The target is a Nif11 domain-containing protein from Bifidobacterium, possibly a single domain of it.

Target sequence: MDVKALADKLRKVTTISEVIEVAKENGVDLNLEQADMMLSDLFQAESEAAELNGETVEQVVEKYFNK

Starting minibinder: SKFAELQRNMTPEQRAEQKEMWGILKAMLRDVFGLYMRQGTVTQADLDRIADESYKKLMGIVKFPELKPMYEYLFDKMREMIRKDYVQ

Computed backbone of the complex, before any changes:
């Protein structure tokens, strides 16, 4: 799994359906609750200078896609 | 990010407030998700009610007024993301 390429792709999504689609393309089945939580985590990661406060987009990808 | 310079220069106390803000925004999403799971739909009126309650909570935690424009922007963005995913 190329986390950096996936993070770049996920920086462009804004809906639960898009998150589920990207996950499915990468062999991960997210239910609605998981995709909802992931989308909110992605939004936070993109909105913060995450190196100072919390998760980066790459870390969010690893959390949900790398079991 | 639109607020990257602000975020780079925040004090630890301002960062703690931003963390509380994210808790409120994420709780708003969880409230909408929970409503959707209970009734199968979310109307614009449902979202307006939940968002109003969340906005009041958000304004109640503001100790650093210089952060308020960022909070309002992020609140509005989260509300619109929720509308797109949930509101019929």

Every structure and binding change here comes from computer prediction, not laboratory measurement.

Step 1 introduces Q7H and K77M into the starting binder, the initial reference. Its loop residue Gln7 hydrogen-bonds to the backbone of target Ser47 and Ala49 and rests against Glu48, while Lys77 in helix 4 lies on target Phe43. Once both mutations are in place, the binder is predicted to bind far more loosely, and they are dropped. The variant cannot be placed reliably on the target, so neither mutation can be singled out.

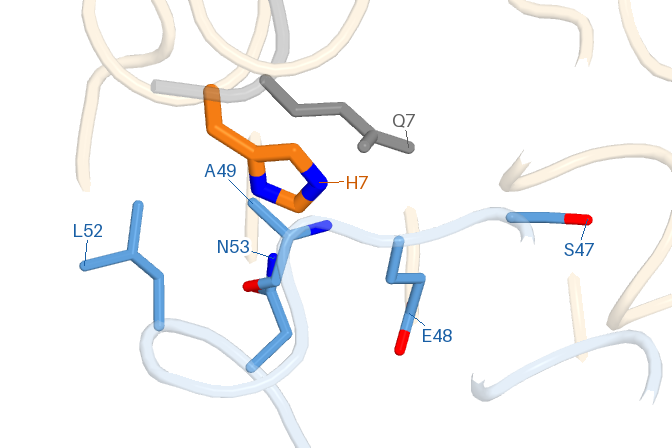
Q7H overlaid on the reference pose near target Ser47, Glu48 and Ala49, with the old side chain gray, the new one orange and target residues blue. Dashes in these pictures mark polar contacts in a single prediction; the description keeps to bonds found in a majority of the models.

Step 2 pairs Q7V with F33R. Binder Phe33, in helix 2, sits against target Leu32 and Glu33. The change seems to hurt predicted binding badly, and no dependable arrangement emerges. Valine cannot make glutamine's side-chain hydrogen bonds, and arginine brings charge next to a leucine; either could matter.

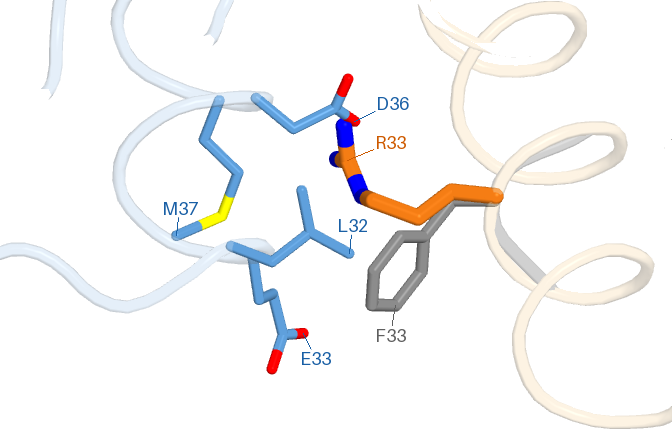
F33R overlaid on the reference pose near target Leu32, Glu33 and Asp36.

Step 3 makes L74I in helix 4, where leucine only grazes target Phe43 and Ser47. The variant should bind less tightly than the reference. Ile74 does settle against Phe43, but binder Gln18 and Trp22 lose hydrogen bonds to target Glu48, and binder Arg15 loses its bond to target Asn53. Isoleucine branches close to the backbone and may fit this helix less comfortably.

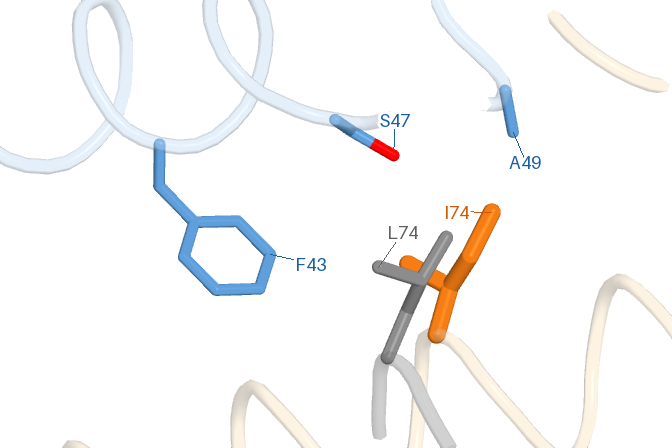
L74I beside target Phe43, Ser47 and Ala49.

Step 4 combines L74M with D85T. Binder Asp85, in helix 4, touches target Thr15 and Ile16 and hydrogen-bonds to the Ile16 backbone. The pair is expected to weaken the complex. Met74 leans on target Ser47, while Thr85 stays against Ile16 but bonds to the Thr14 backbone instead. Aspartate may be the better partner for backbone NH groups here, though its contribution is not isolated.

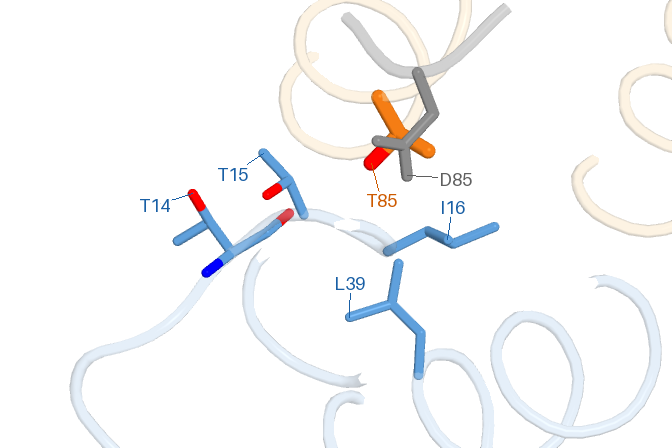
D85T beside target Thr14, Thr15 and Ile16.

Step 5 tests K26Y with D85T. Binder Lys26, in helix 2, lies along target Ser40 and Gln44, hydrogen-bonds to Gln44 and forms a salt bridge with Asp41. With these mutations, predicted affinity falls steeply, and the binder's placement becomes uncertain. Tyrosine cannot supply the positive charge that pairs with Asp41, a plausible part of the loss.

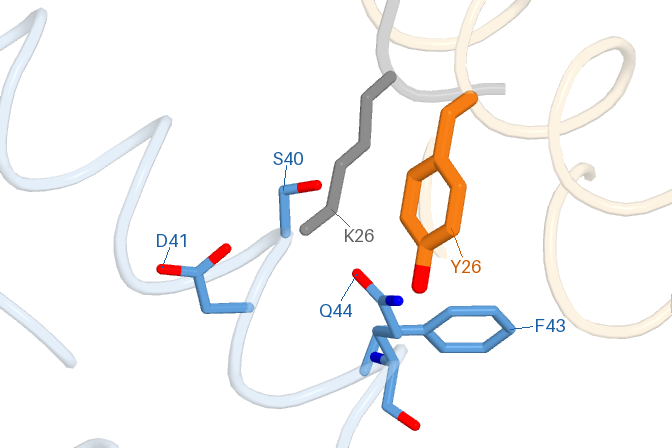
K26Y near target Ser40, Asp41 and Gln44.

Step 6 makes F33Y alone, adding a hydroxyl to the ring that meets target Leu32 and Glu33. Once tyrosine is in place, modelled binding is far looser. The ring keeps these neighbors and also reaches target Asp36, while binder Arg15 and Gln18 lose distant hydrogen bonds. The local contacts do not explain so large a loss, although the hydroxyl may be costly to bury.

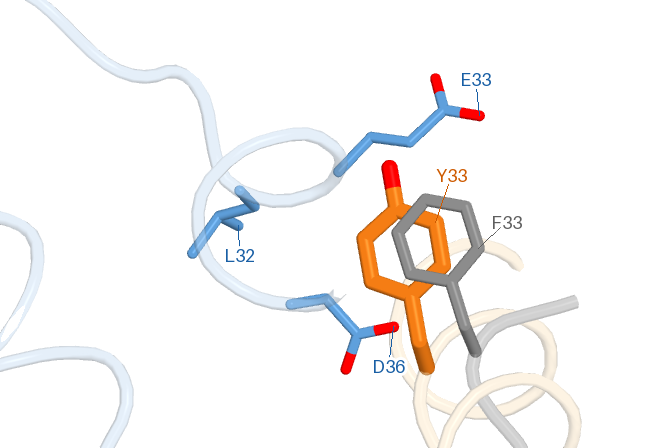
F33Y beside target Leu32, Glu33 and Asp36.

Step 7 joins F33Y and L74I, replacing the binder's ring at target Leu32 and its leucine near target Phe43. The combination seems to hurt predicted binding severely. Tyr33 still meets target Leu32 and Glu33, and Ile74 meets Phe43, but two individually unfavorable mutations do not rescue each other. The starting binder remains the reference.

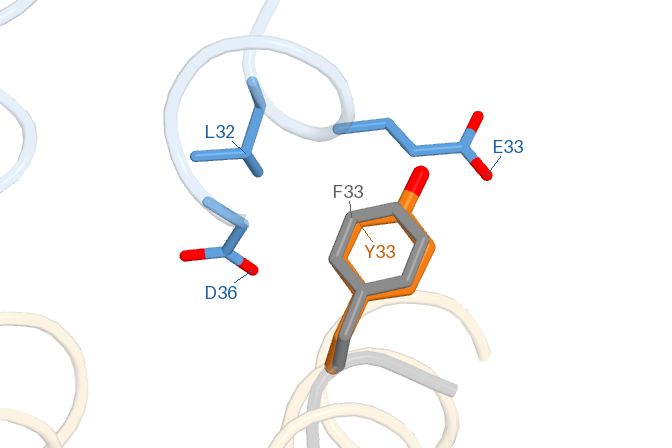
F33Y, in the variant also carrying L74I, beside target Leu32, Glu33 and Asp36.

Step 8 introduces F3Y and Y86H. Binder Phe3, in helix 1, has no lasting target contact; Tyr86, in helix 4, rests on target Ile16 and hydrogen-bonds to Asp36. The variant should bind more tightly, and it becomes the reference. Tyr3 also lacks a steady partner, and His86 only brushes Ile16, which binder Phe33 now reaches. The smaller histidine may allow this repacking, but the credit belongs to the pair.

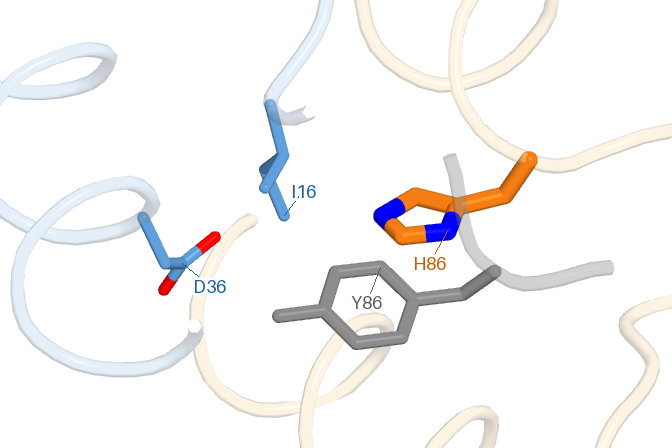
Y86H beside target Ile16 and Asp36.

Step 9 combines K26Y and F33V. Binder Lys26 still pairs with target Asp41, and Phe33 now spans target Ile16, Leu32, Glu33 and Asp36. The mutations are expected to weaken the complex greatly, and no trustworthy pose results. Removing a salt bridge and a broad ring together probably leaves helix 2 poorly anchored.

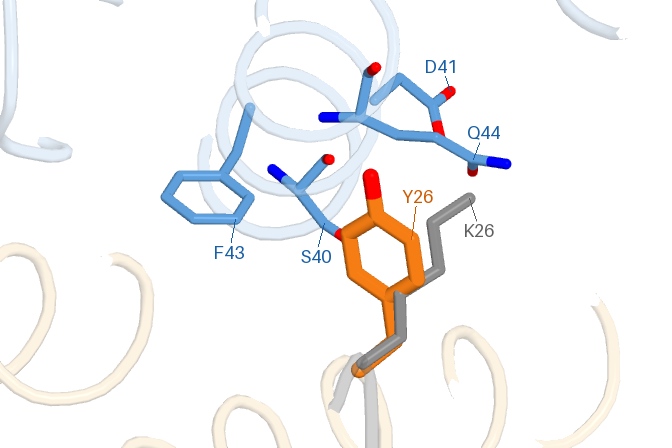
K26Y overlaid on the reference pose near target Ser40, Asp41 and Gln44.

Step 10 makes R15M and R30N in helix 2. Binder Arg15 lies against target Leu52, and Arg30 forms salt bridges with target Glu33 and Asp36. With both replaced, predicted affinity falls. Met15 shifts to target Asn53, and Asn30 scarcely reaches Asp36. A short, neutral side chain probably serves this acidic patch poorly, though R15M may contribute.

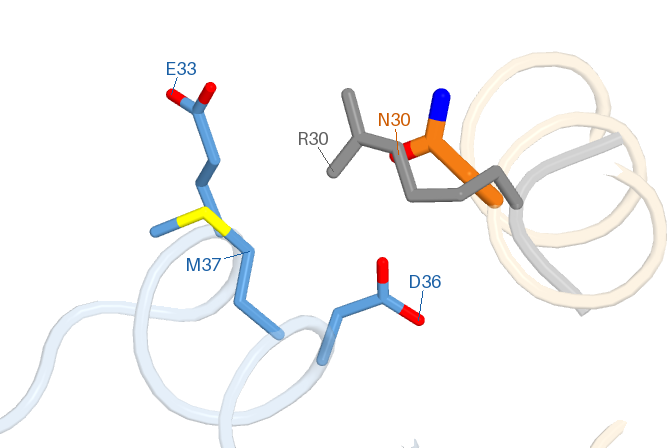
R30N beside target Glu33, Asp36 and Met37.

Step 11 tries Q7K with F33I, altering the binder's hydrogen bonds to the target Ser47 and Ala49 backbone and its ring contact around target Leu32. Once both are in place, the binder is expected to hold much more loosely. Lys7 keeps the Ser47 bond and touches target Glu51, but Ile33 retains only target Asp36, and binder Arg30 loses its salt bridge to target Glu33. Isoleucine may cover too little of the ring's footprint.

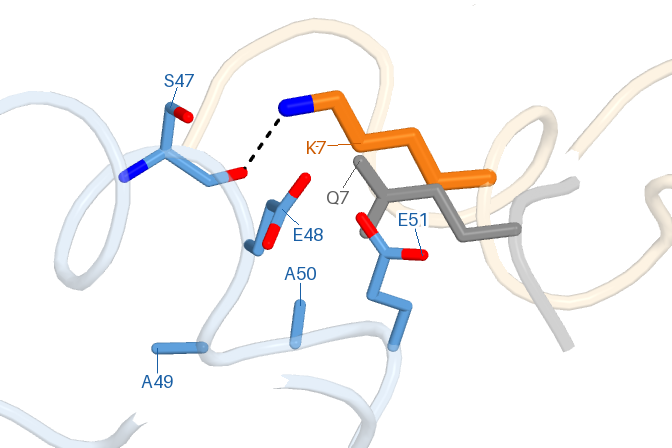
Q7K beside target Ser47, Ala49 and Glu51.

Step 12 repeats Q7V and F33R on the present reference, replacing the same backbone-binding glutamine and broadly packed ring. The change again seems to hurt predicted binding badly, leaving the pose unresolved. Nearby target acids are apparently not enough to make this arginine-bearing pair work.

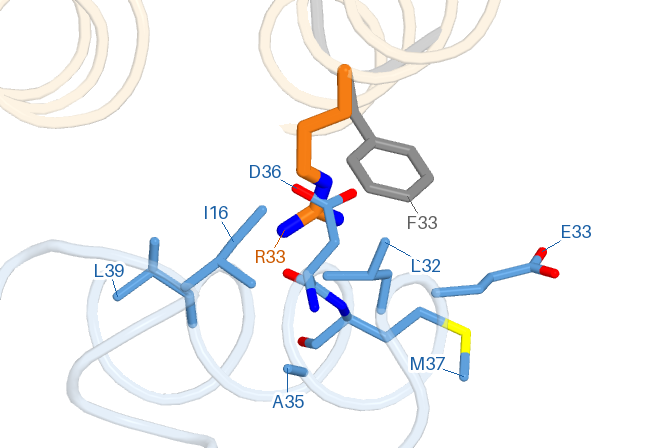
F33R overlaid on the reference pose near target Ile16, Leu32, Glu33 and Asp36.

Step 13 makes L29R in helix 2, where leucine touches target Ser40. The variant should bind more tightly than the reference, and it takes over that role. Arg29 forms a salt bridge with target Asp36, hydrogen-bonds to its backbone and lies against Asp36 and Leu39. Binder Leu74 also closes onto target Phe43. This single mutation probably works because arginine keeps a nonpolar stem for packing while adding a charged tip that complements the acid.

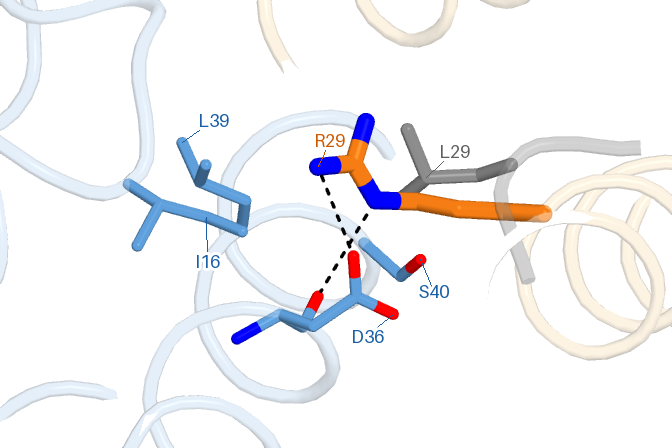
L29R beside target Asp36, Leu39 and Ser40.

Step 14 pairs R8D with L74F. The binder's loop residue Arg8 only skims target Ala49, while Leu74 rests on target Phe43. The mutations are expected to leave the complex about as stable as before, and are not kept. Asp8 remains peripheral, and Phe74 trades Phe43 for target Ser47. Position 8 may be too loosely engaged for charge reversal to matter.

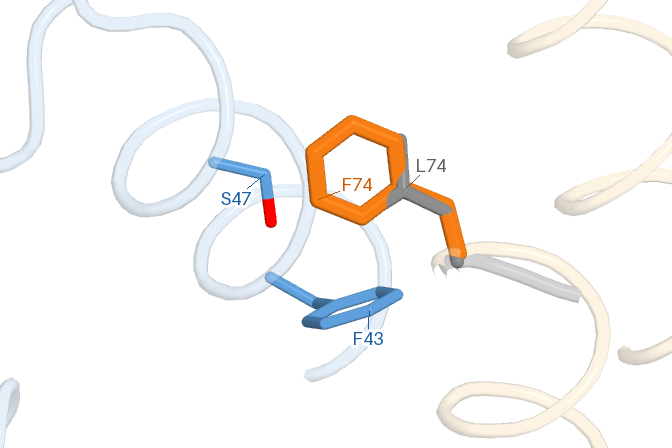
L74F, in the variant also carrying R8D, beside target Phe43 and Ser47.

Step 15 combines K26R and F33N. Binder Lys26 engages target Ser40, Asp41 and Gln44; Phe33 covers target Leu32, Glu33 and Asp36. With these mutations, predicted affinity drops sharply. Arg26 preserves the lysine's interactions, whereas Asn33 keeps only Leu32, and binder Arg29 and Arg30 lose packing. Suspicion falls on the missing ring, although K26R is never tested alone.

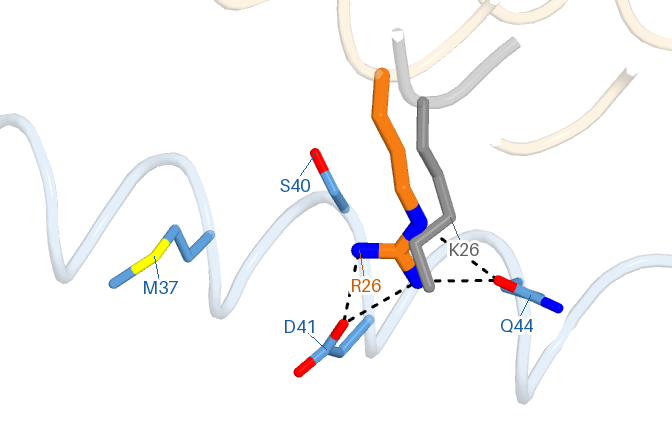
K26R beside target Ser40, Asp41 and Gln44.

Step 16 makes L74F alone, enlarging the binder side chain on target Phe43. Once it is in place, the binder is predicted to bind about as before, so leucine stays. Phe74 again moves to target Ser47, suggesting that it merely exchanges one contact for another. Binder Gln18 loses its bond to target Glu48 without evident cost.

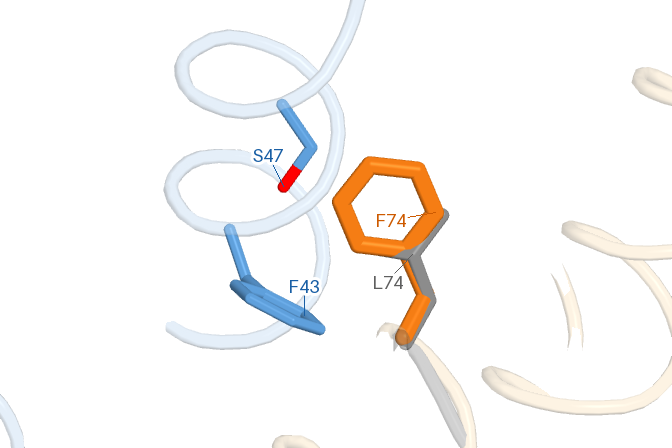
L74F beside target Phe43 and Ser47.

Step 17 introduces R8P and R15I. Binder Arg8 lightly touches target Ala49, and Arg15 now only grazes target Ala50 and Asn53. The change seems to help predicted binding and is kept. Pro8 just brushes target Glu51, while Ile15 lies against Glu51 and Leu52. Binder Met10 joins in at Glu51, and Gln18 and Lys19 at Leu52, as Gln7 lets go of target Ser47 and Glu48. Packing around Leu52 plausibly outweighs the lost hydrogen bonds, and proline may stiffen the loop, but the two effects cannot be separated.

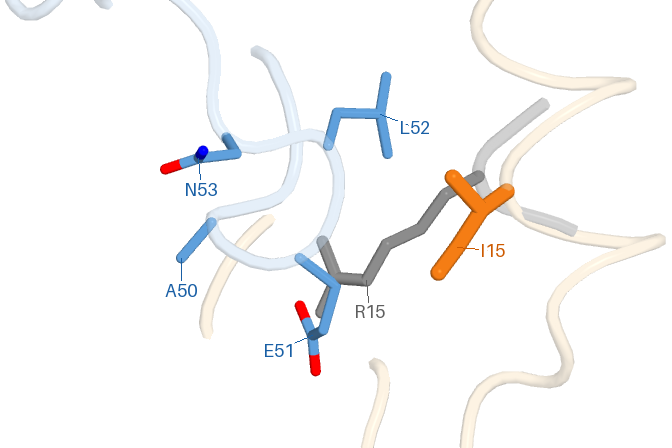
R15I beside target Ala50, Glu51, Leu52 and Asn53.

This variant is the best overall, carrying F3Y, R8P, R15I, L29R and Y86H. It has a confidently modelled interface and is predicted to bind far better than the starting design.

Final sequence: SKYAELQPNMTPEQIAEQKEMWGILKAMRRDVFGLYMRQGTVTQADLDRIADESYKKLMGIVKFPELKPMYEYLFDKMREMIRKDHVQ

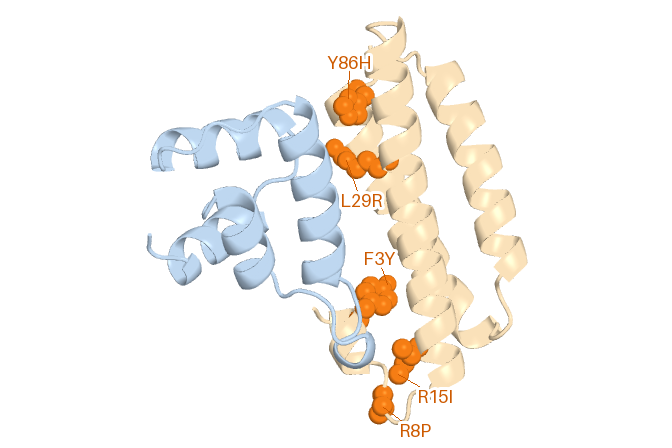
The final complex, with the target pale blue, the binder pale orange and side chains that differ from the start as orange spheres.

For this target, the predictions favor long, positively charged side chains along binder helix 2: Lys26 facing target Asp41, Arg29 facing Asp36 and Arg30 facing Glu33. They also favor phenylalanine at binder position 33, beside target Leu32. Every variant replacing it fares much worse, including tyrosine alone.

Target Phe43 is surrounded by binder Trp22, Leu74, Met78, Met81 and the stem of Lys77, all offering nonpolar surface. At position 74, phenylalanine is tolerated but isoleucine is disfavored. At one end of the interface, binder Asp85 bonds to the target Ile16 backbone, and His86 bonds to target Asp36 in the final model. At the other, the predictions favor Ile15, introduced with Pro8, against target Glu51 and Leu52.

The modelled results argue against changing the ring at 33 or removing the positive charges at 26 and 30. They also caution against replacing Gln7 or Asp85, although those positions, like 26 and 30, are only tested alongside other mutations.